# Mutations in a minibinder against a HicA family toxin

The target is a bacterial HicA family toxin of a type II toxin-antitoxin system.

Target sequence: MPKLPVISGQEAARVLERAGFDRLNRKQRGKGSHLLLVRHDPTKLITIPDHRELAPGTLRAIIRQADLSVDRFVELLRG

Starting binder sequence: QYTLLGIEFKSKEAYDLAVNILLDFIADGKSLKDIARDEARDIKALSKEDRKAIAAHFKEIRRLDKAGAIVNIPDNQ

Co-folded model of the target and the binder:
């Protein structure tokens, strides 16, 4: 079983940005927010919970939905 | 210029509303009908052109959702 890093939603969002997603931020009226990531080709929208630590299953789902391998995700994380 | 999901908005106010509509739908799980009702006052305050852009935005969200392009990842996985 490959080892997943233990990271926050903010850190995962940064990795998706490095993978080509754009981040959209809620403007005003902000209570706690989910992070919205948008890829344009092909179009895909992914939300990430803005938690201090993502559950492993949540992180696996994010990586899978972003069309990344765990190895590629970790490579982008370390950058 | 303010573009979201291929739709152009003339004002920053319309763009910011469009972003918040997306987040209300995807992250907060609100129906598009409830969002439209809750935001009706702010939508009505927009220019005619931006109101048309907001209407197109609702339609595009529905299309993307049906196509499986919108992924809300659950917190408890």
């Amino acid at each position: 079983m490959p080892k997943l890093p233990v990271i926050s939603g903010q850190e995962a969002a940064r990795v998706l940005e490095r993978a080509g997603f754009d981040r959209l931020n809620r403007k005003q009226r902000g209570k706690g927010s989910h992070l919205l990531l948008v890829r344009h080709d092909p179009t895909k929208l992914i939300t990430i919970p803005d938690h201090r630590e993502l559950a492993p299953g949540t992180l696996r789902a994010i990586i899978r939905q972003a069309d990344l391998s765990v190895d590629r995700f970790v490579e982008l994380l370390r950058g | 210029q303010y573009t979201l999901l291929g739709i152009e908005f003339k004002s920053k106010e319309a763009y910011d509303l469009a972003v918040n509509i997306l987040l209300d739908f995807i992250a907060d799980g609100k129906s598009l009908k409830d969002i439209a009702r809750d935001e009706a006052r702010d939508i009505k305050a927009l220019s005619k052109e931006d109101r048309k852009a907001i209407a197109a935005h609702f339609k595009e969200i529905r299309r993307l959702d049906k196509a499986g392009a919108i992924v809300n990842i659950p917190d408890n996985q």

All structures and binding effects described here are computed predictions, and none has been measured.

1. What does Ile26→Val + Ile73→Leu + Asp75→Leu do to the starting binder? The variant is predicted to be neutral, so the starting design remains the parent sequence. Val26, in the first helix, trades target Leu45 for Leu36. Leu73, in the third strand, keeps target Ala61 and Ile62, loses Ile46 and Gln65, and hydrogen-bonds through its backbone to Thr47. Loop residue 75 moves from target Pro49 and His51 to His34. These gains and losses may offset each other.

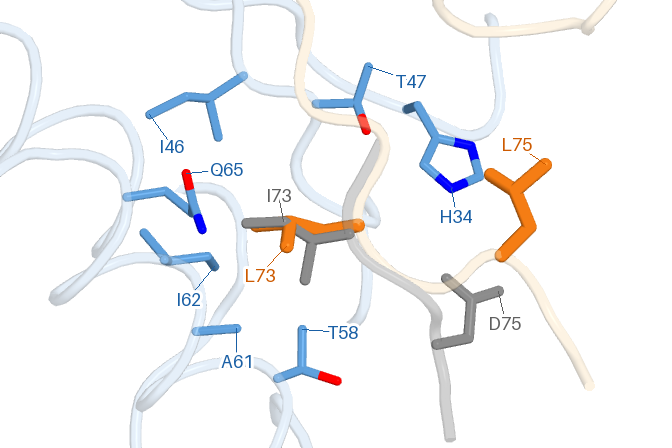
Ile73→Leu + Asp75→Leu near target His34, Thr47, Ala61 and Ile62, with old side chains gray, new ones orange and target residues blue. Throughout, dashed lines are the polar contacts of just the one model drawn; the text counts only contacts that most of the models share.

2. How does Glu13→Ala + Leu23→Pro, in the first helix, fare? It is expected to enhance affinity and becomes the parent sequence. Position 13 has no stable target contact either way, while Pro23 keeps target Arg26 but gives up Leu36. Binder Ile73 gains a backbone hydrogen bond with target Thr47. Longer strand pairing may explain the benefit, but neither mutation can be credited alone.

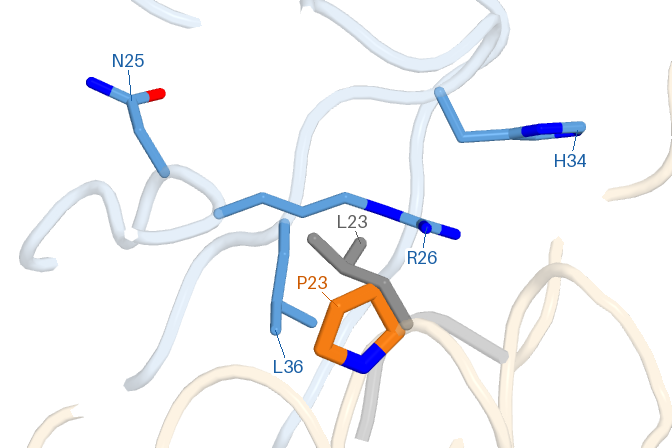
Leu23→Pro with target Asn25, Arg26, His34 and Leu36.

3. What follows from Ile26→Met + Asp28→Pro? The pair is predicted to be deleterious and is dropped. Met26 still meets target Thr47 but no longer Leu45, and Pro28 cannot make aspartate's salt bridge to target Arg26. Binder Asn20 and Ala27 also lose target Lys27 and His34, respectively, perhaps because the first helix sits differently.

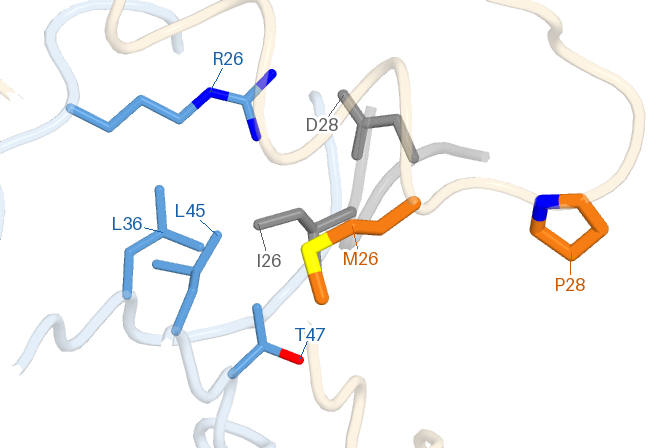
Ile26→Met + Asp28→Pro with target Arg26, Leu36, Leu45 and Thr47.

4. What is the effect of Pro23→Val + Ala69→Gly? It is expected to reduce affinity sharply, and the parent sequence stays. The local contacts do not explain this: Val23 still lies against target Arg26, and loop residue Gly69 keeps the backbone hydrogen bond with target Leu45. Elsewhere, binder Asp16 and Asn20 both let go of target Lys27. Glycine might also loosen the loop leading into the third strand.

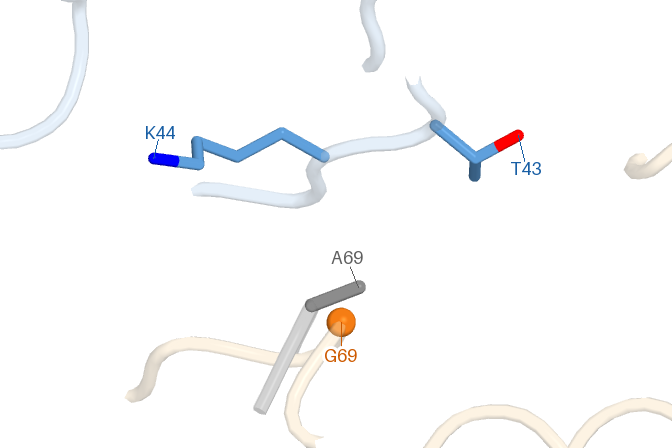
Ala69→Gly beside target Thr43 and Lys44.

5. How does Asp16→His + Asp28→Leu compare with the parent sequence? This variant is predicted to be deleterious and is set aside. Asp16 rests against target Lys27 and Asp28 pairs with target Arg26, whereas neither replacement holds a lasting contact. Binder Asn20 and Pro23 lose their contacts too. Removing negative charge plausibly makes the helix a poorer match for this basic target loop.

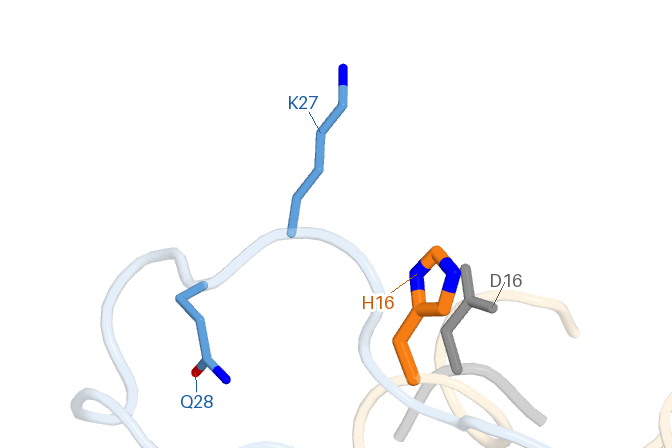
Asp16→His beside target Lys27 and Gln28.

6. What happens with Asn20→Trp + Val71→His? Predicted affinity falls steeply, so neither mutation is kept. Trp20 lies against target Arg29, replacing asparagine's hydrogen bond to the target Lys27 backbone. His71 preserves its strand pairing and adds a hydrogen bond to target Gln65. However, binder Asp24 and Asp28 lose their salt bridges to target Arg26, and binder Ile73 its backbone bond to target Thr47, which may outweigh the gains.

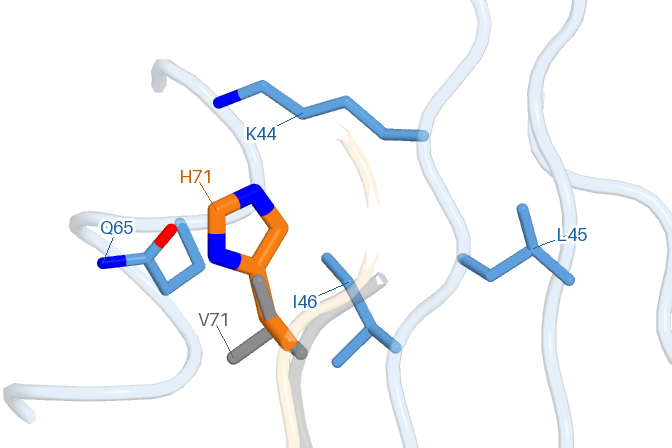
Val71→His with target Lys44, Leu45, Ile46 and Gln65.

7. Where does Asp16→Tyr + Pro23→Asp + Leu64→Gln leave the design? The combination is predicted to be neutral and is not adopted. Tyr16 keeps the contact with target Lys27, and Gln64, in the third helix, that with target Thr43. Asp23 adds a salt bridge to target Arg26 and a hydrogen bond to His34. Meanwhile binder Asp24 loses its own bridge to that arginine and binder Asn20 leaves target Lys27, suggesting an even exchange of polar contacts.

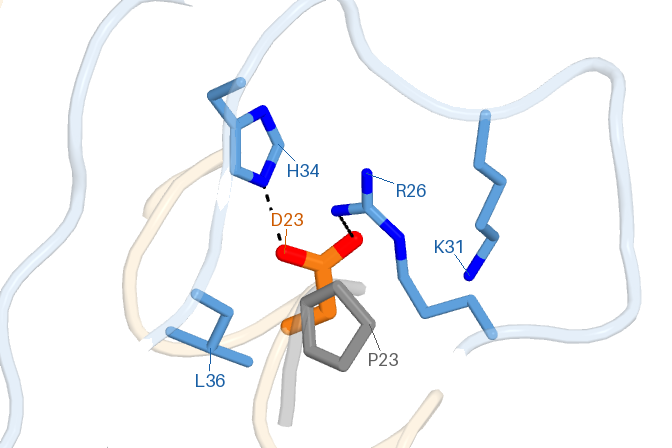
Pro23→Asp with target Arg26, Lys31, His34 and Leu36.

8. What does Asp16→Gln + Ile26→Ser do? It is predicted to be strongly deleterious, leaving the parent sequence in place. Gln16 leaves target Lys27 and only grazes Asn25. Ile26 covers target Leu45 and Thr47, but the small, polar serine holds neither, and binder Pro23, Asp24 and Ala27 lose contacts as well. Lost hydrophobic cover on the target strand is a likely cause, though the mutations are not tested apart.

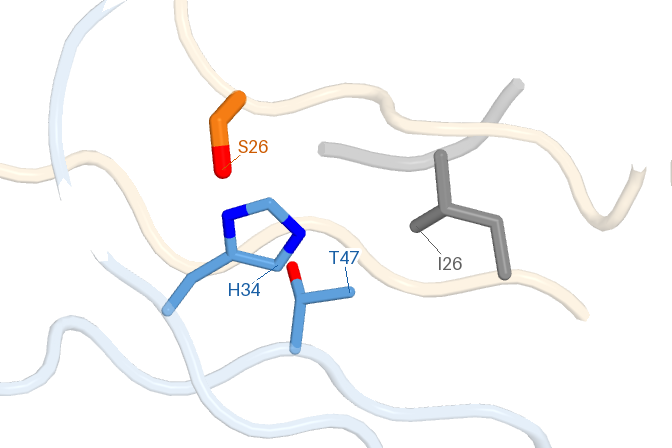
Ile26→Ser with target His34 and Thr47, the old binder overlaid on the new pose.

9. What comes of Asn20→Gln + Pro74→Leu? The pair is predicted to be beneficial and is carried forward. Position 20 switches from target Lys27 to Arg29, while loop residue 74 only skims target Pro49 and Thr58 in either form. Binder Val19 now meets target Arg26, binder Ile73 reaches target Ile48, and binder Asp75 hydrogen-bonds to the target Ala55 backbone. These gains may compensate for the salt bridges that binder Asp24 and Asp28 lose with target Arg26.

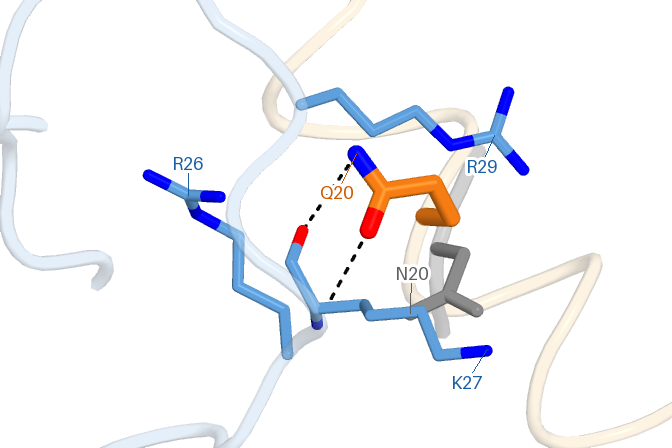
Asn20→Gln with target Arg26, Lys27 and Arg29.

10. How does the binder respond to Glu39→His + Asp42→Glu in its second helix? Affinity is expected to stay about the same, and the parent sequence is retained. His39 gives up glutamate's salt bridge to target Arg29, and position 42 has no persistent contact in either the parent sequence or the variant. The bridge therefore seems to contribute little, as is common for charge pairs exposed to water.

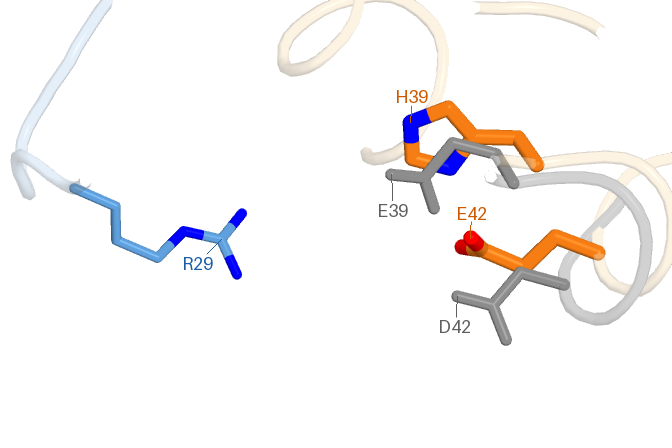
Glu39→His + Asp42→Glu with target Arg29.

11. What is the result of Asn72→Tyr + Asn76→Ser? The variant is expected to reduce affinity greatly and is discarded. Asn72, in the third strand, hydrogen-bonds to target Thr47, which the bulkier tyrosine merely brushes. Neighbouring binder Ile73 still bonds to that threonine, but no longer backbone to backbone, and it loses target Ile48. Loop position 76 has no stable contact either way, so disturbed strand pairing is the likelier explanation.

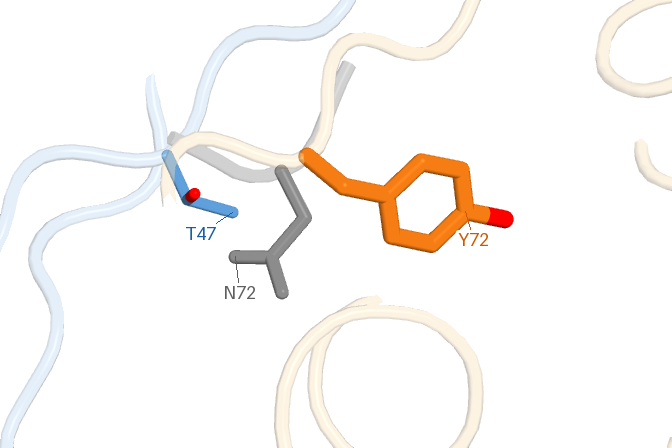
Asn72→Tyr beside target Thr47.

12. What does Pro23→Phe + Glu39→His + Asp42→Glu bring? It is expected to enhance affinity, and all three mutations enter the parent sequence. Where proline touches only target Arg26, the broad phenyl ring spreads across Leu24, Asn25, Arg26 and Leu36. His39 and Glu42 hold no stable contacts and are predicted to be neutral in variant 10, which points to Phe23 as the source of the gain. Binder Asp16 and Asp28 also form salt bridges with target Lys27 and Arg26, respectively, while contacts with target Arg29 are lost.

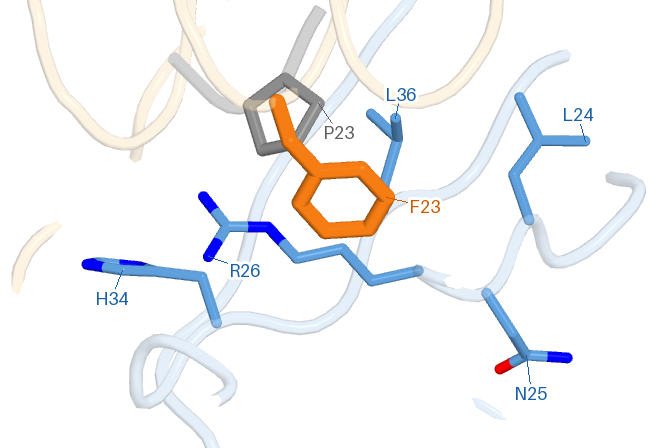
Pro23→Phe with target Leu24, Asn25, Arg26 and Leu36.

13. How does Asp16→Phe + Phe23→His turn out? The predicted effect is neutral, so the parent sequence stands. Phe16 touches target Lys27 without the salt bridge, and binder Asp28 loses its bridge to target Arg26. His23 remains against target Arg26 and Leu36 and hydrogen-bonds to His34 and the Leu24 backbone. A polar ring may thus make up in hydrogen bonds what it loses in packing.

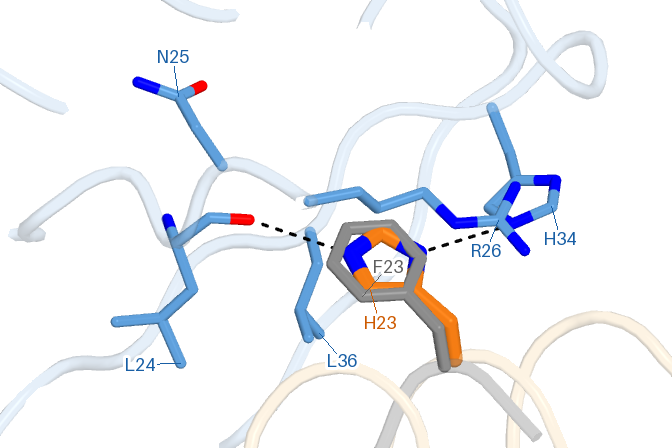
Phe23→His with target Leu24, Arg26, His34 and Leu36.

14. What happens with Asp28→Tyr + Val71→Gln + Ile73→Trp? This set is predicted to be highly deleterious and is rejected. The variant cannot be placed reliably on the target, so its contacts are unknown. In the parent sequence, Asp28 bridges to target Arg26, Val71 pairs with target Leu45 and Thr47, and Ile73 nestles among target Ile46, Ala61, Ile62 and Gln65. Tryptophan may be too large for that site, but any of the three could contribute.

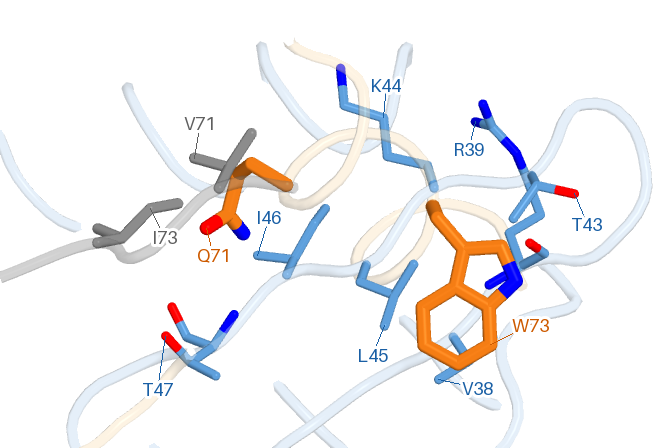
Val71→Gln + Ile73→Trp, overlaid on the earlier design's pose, with target Lys44, Leu45, Ile46 and Thr47.

15. What is the effect of Asp28→Ile + Leu64→Tyr? It is expected to reduce affinity and goes no further. Tyr64 keeps target Thr43 and reaches Leu45, but binder Leu5 loses that same leucine, so the ring may simply displace it. Ile28 forfeits the salt bridge to target Arg26, and binder Phe23 slips off target Leu24 and Asn25.

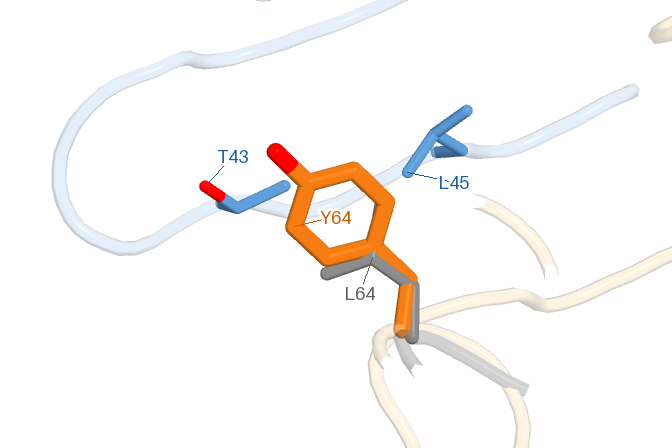
Leu64→Tyr with target Thr43 and Leu45.

16. How does Leu22→Trp + Phe23→Gln fare? A large loss of affinity is predicted, and the parent sequence is kept. Trp22 retains target Leu45 but loses Leu36, and Gln23 exchanges the ring's broad contact for a glancing one with target Leu36. The salt bridges from binder Asp16 and Asp28 disappear too. A bulky indole beside a flexible amide probably fits this hydrophobic patch poorly.

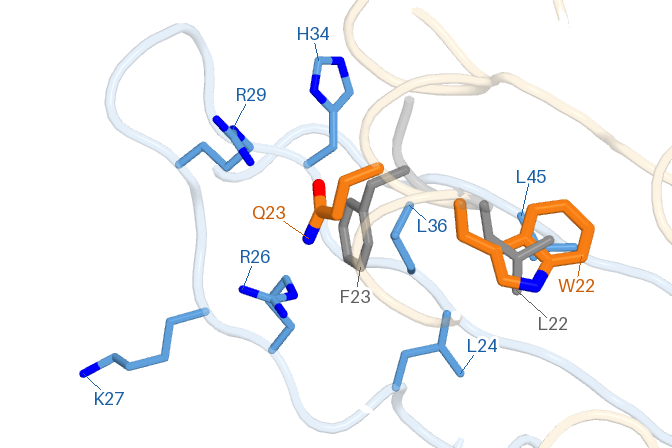
Leu22→Trp + Phe23→Gln with target Leu24, Arg26, Leu36 and Leu45.

17. What does Tyr15→Met + Asp75→Ile do? The pair is predicted to be deleterious and is not carried forward. Met15, in the first helix, loses only a faint contact with target Leu24. Asp75 hydrogen-bonds to target His51, Thr58 and the Ala55 backbone, whereas isoleucine just rests on Pro49. Losing these bonds may explain the result, and would fit the neutral prediction for variant 1, where leucine replaces an Asp75 that lacks them.

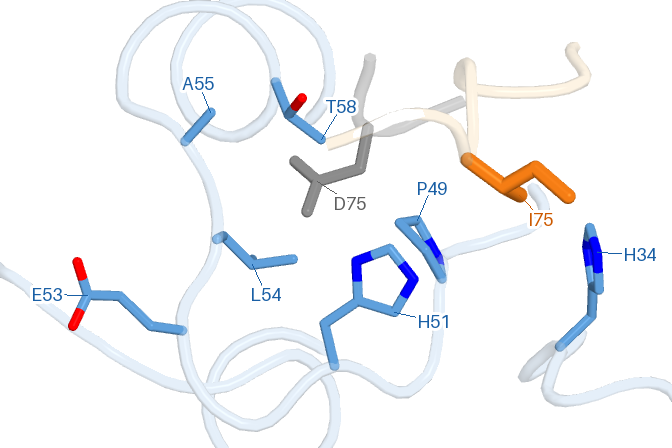
Asp75→Ile with target Pro49, His51, Ala55 and Thr58.

The best design overall is variant 12, which carries Glu13→Ala + Asn20→Gln + Leu23→Phe + Glu39→His + Asp42→Glu + Pro74→Leu relative to the start. Together these mutations are expected to enhance affinity greatly, and the interface is modelled with confidence.

Final binder sequence: QYTLLGIEFKSKAAYDLAVQILFDFIADGKSLKDIARDHAREIKALSKEDRKAIAAHFKEIRRLDKAGAIVNILDNQ

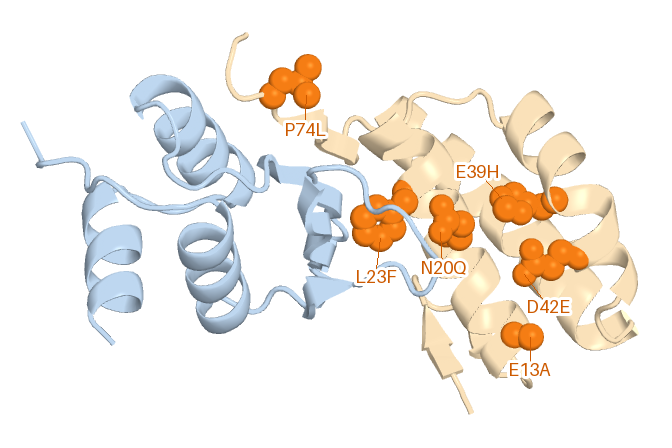
The final complex, with the target pale blue, the binder pale orange and side chains that differ from the start as orange spheres.

Against this target, the predictions favor a binder whose backbone at positions 69, 71 and 73 pairs with target Leu45 and Thr47. Along that stretch they favor a compact hydrogen-bonding side chain at 72 and a medium aliphatic one at 73, facing target Ala61 and Ile62. Just beyond it, binder Asp75 suits the polar site formed by target His51, Thr58 and the Ala55 backbone.

In the first helix, the predictions favor aliphatic residues at 22 and 26, covering target Leu36, Leu45 and Thr47, and a flat ring at 23. Phe23 has the clearest individual support, and histidine appears tolerated. Binder Asp16 and Asp28 complement target Lys27 and Arg26, although neither salt bridge appears indispensable, and pairing with target Arg29 seems optional.

The predictions disfavor variants with glycine at binder position 69, larger side chains at 71 to 73, serine or methionine at 26, tryptophan at 22 beside glutamine at 23, isoleucine at 75, or any of the replacements tried for Asp28. Each of these comes with other mutations, so its individual cost remains an inference.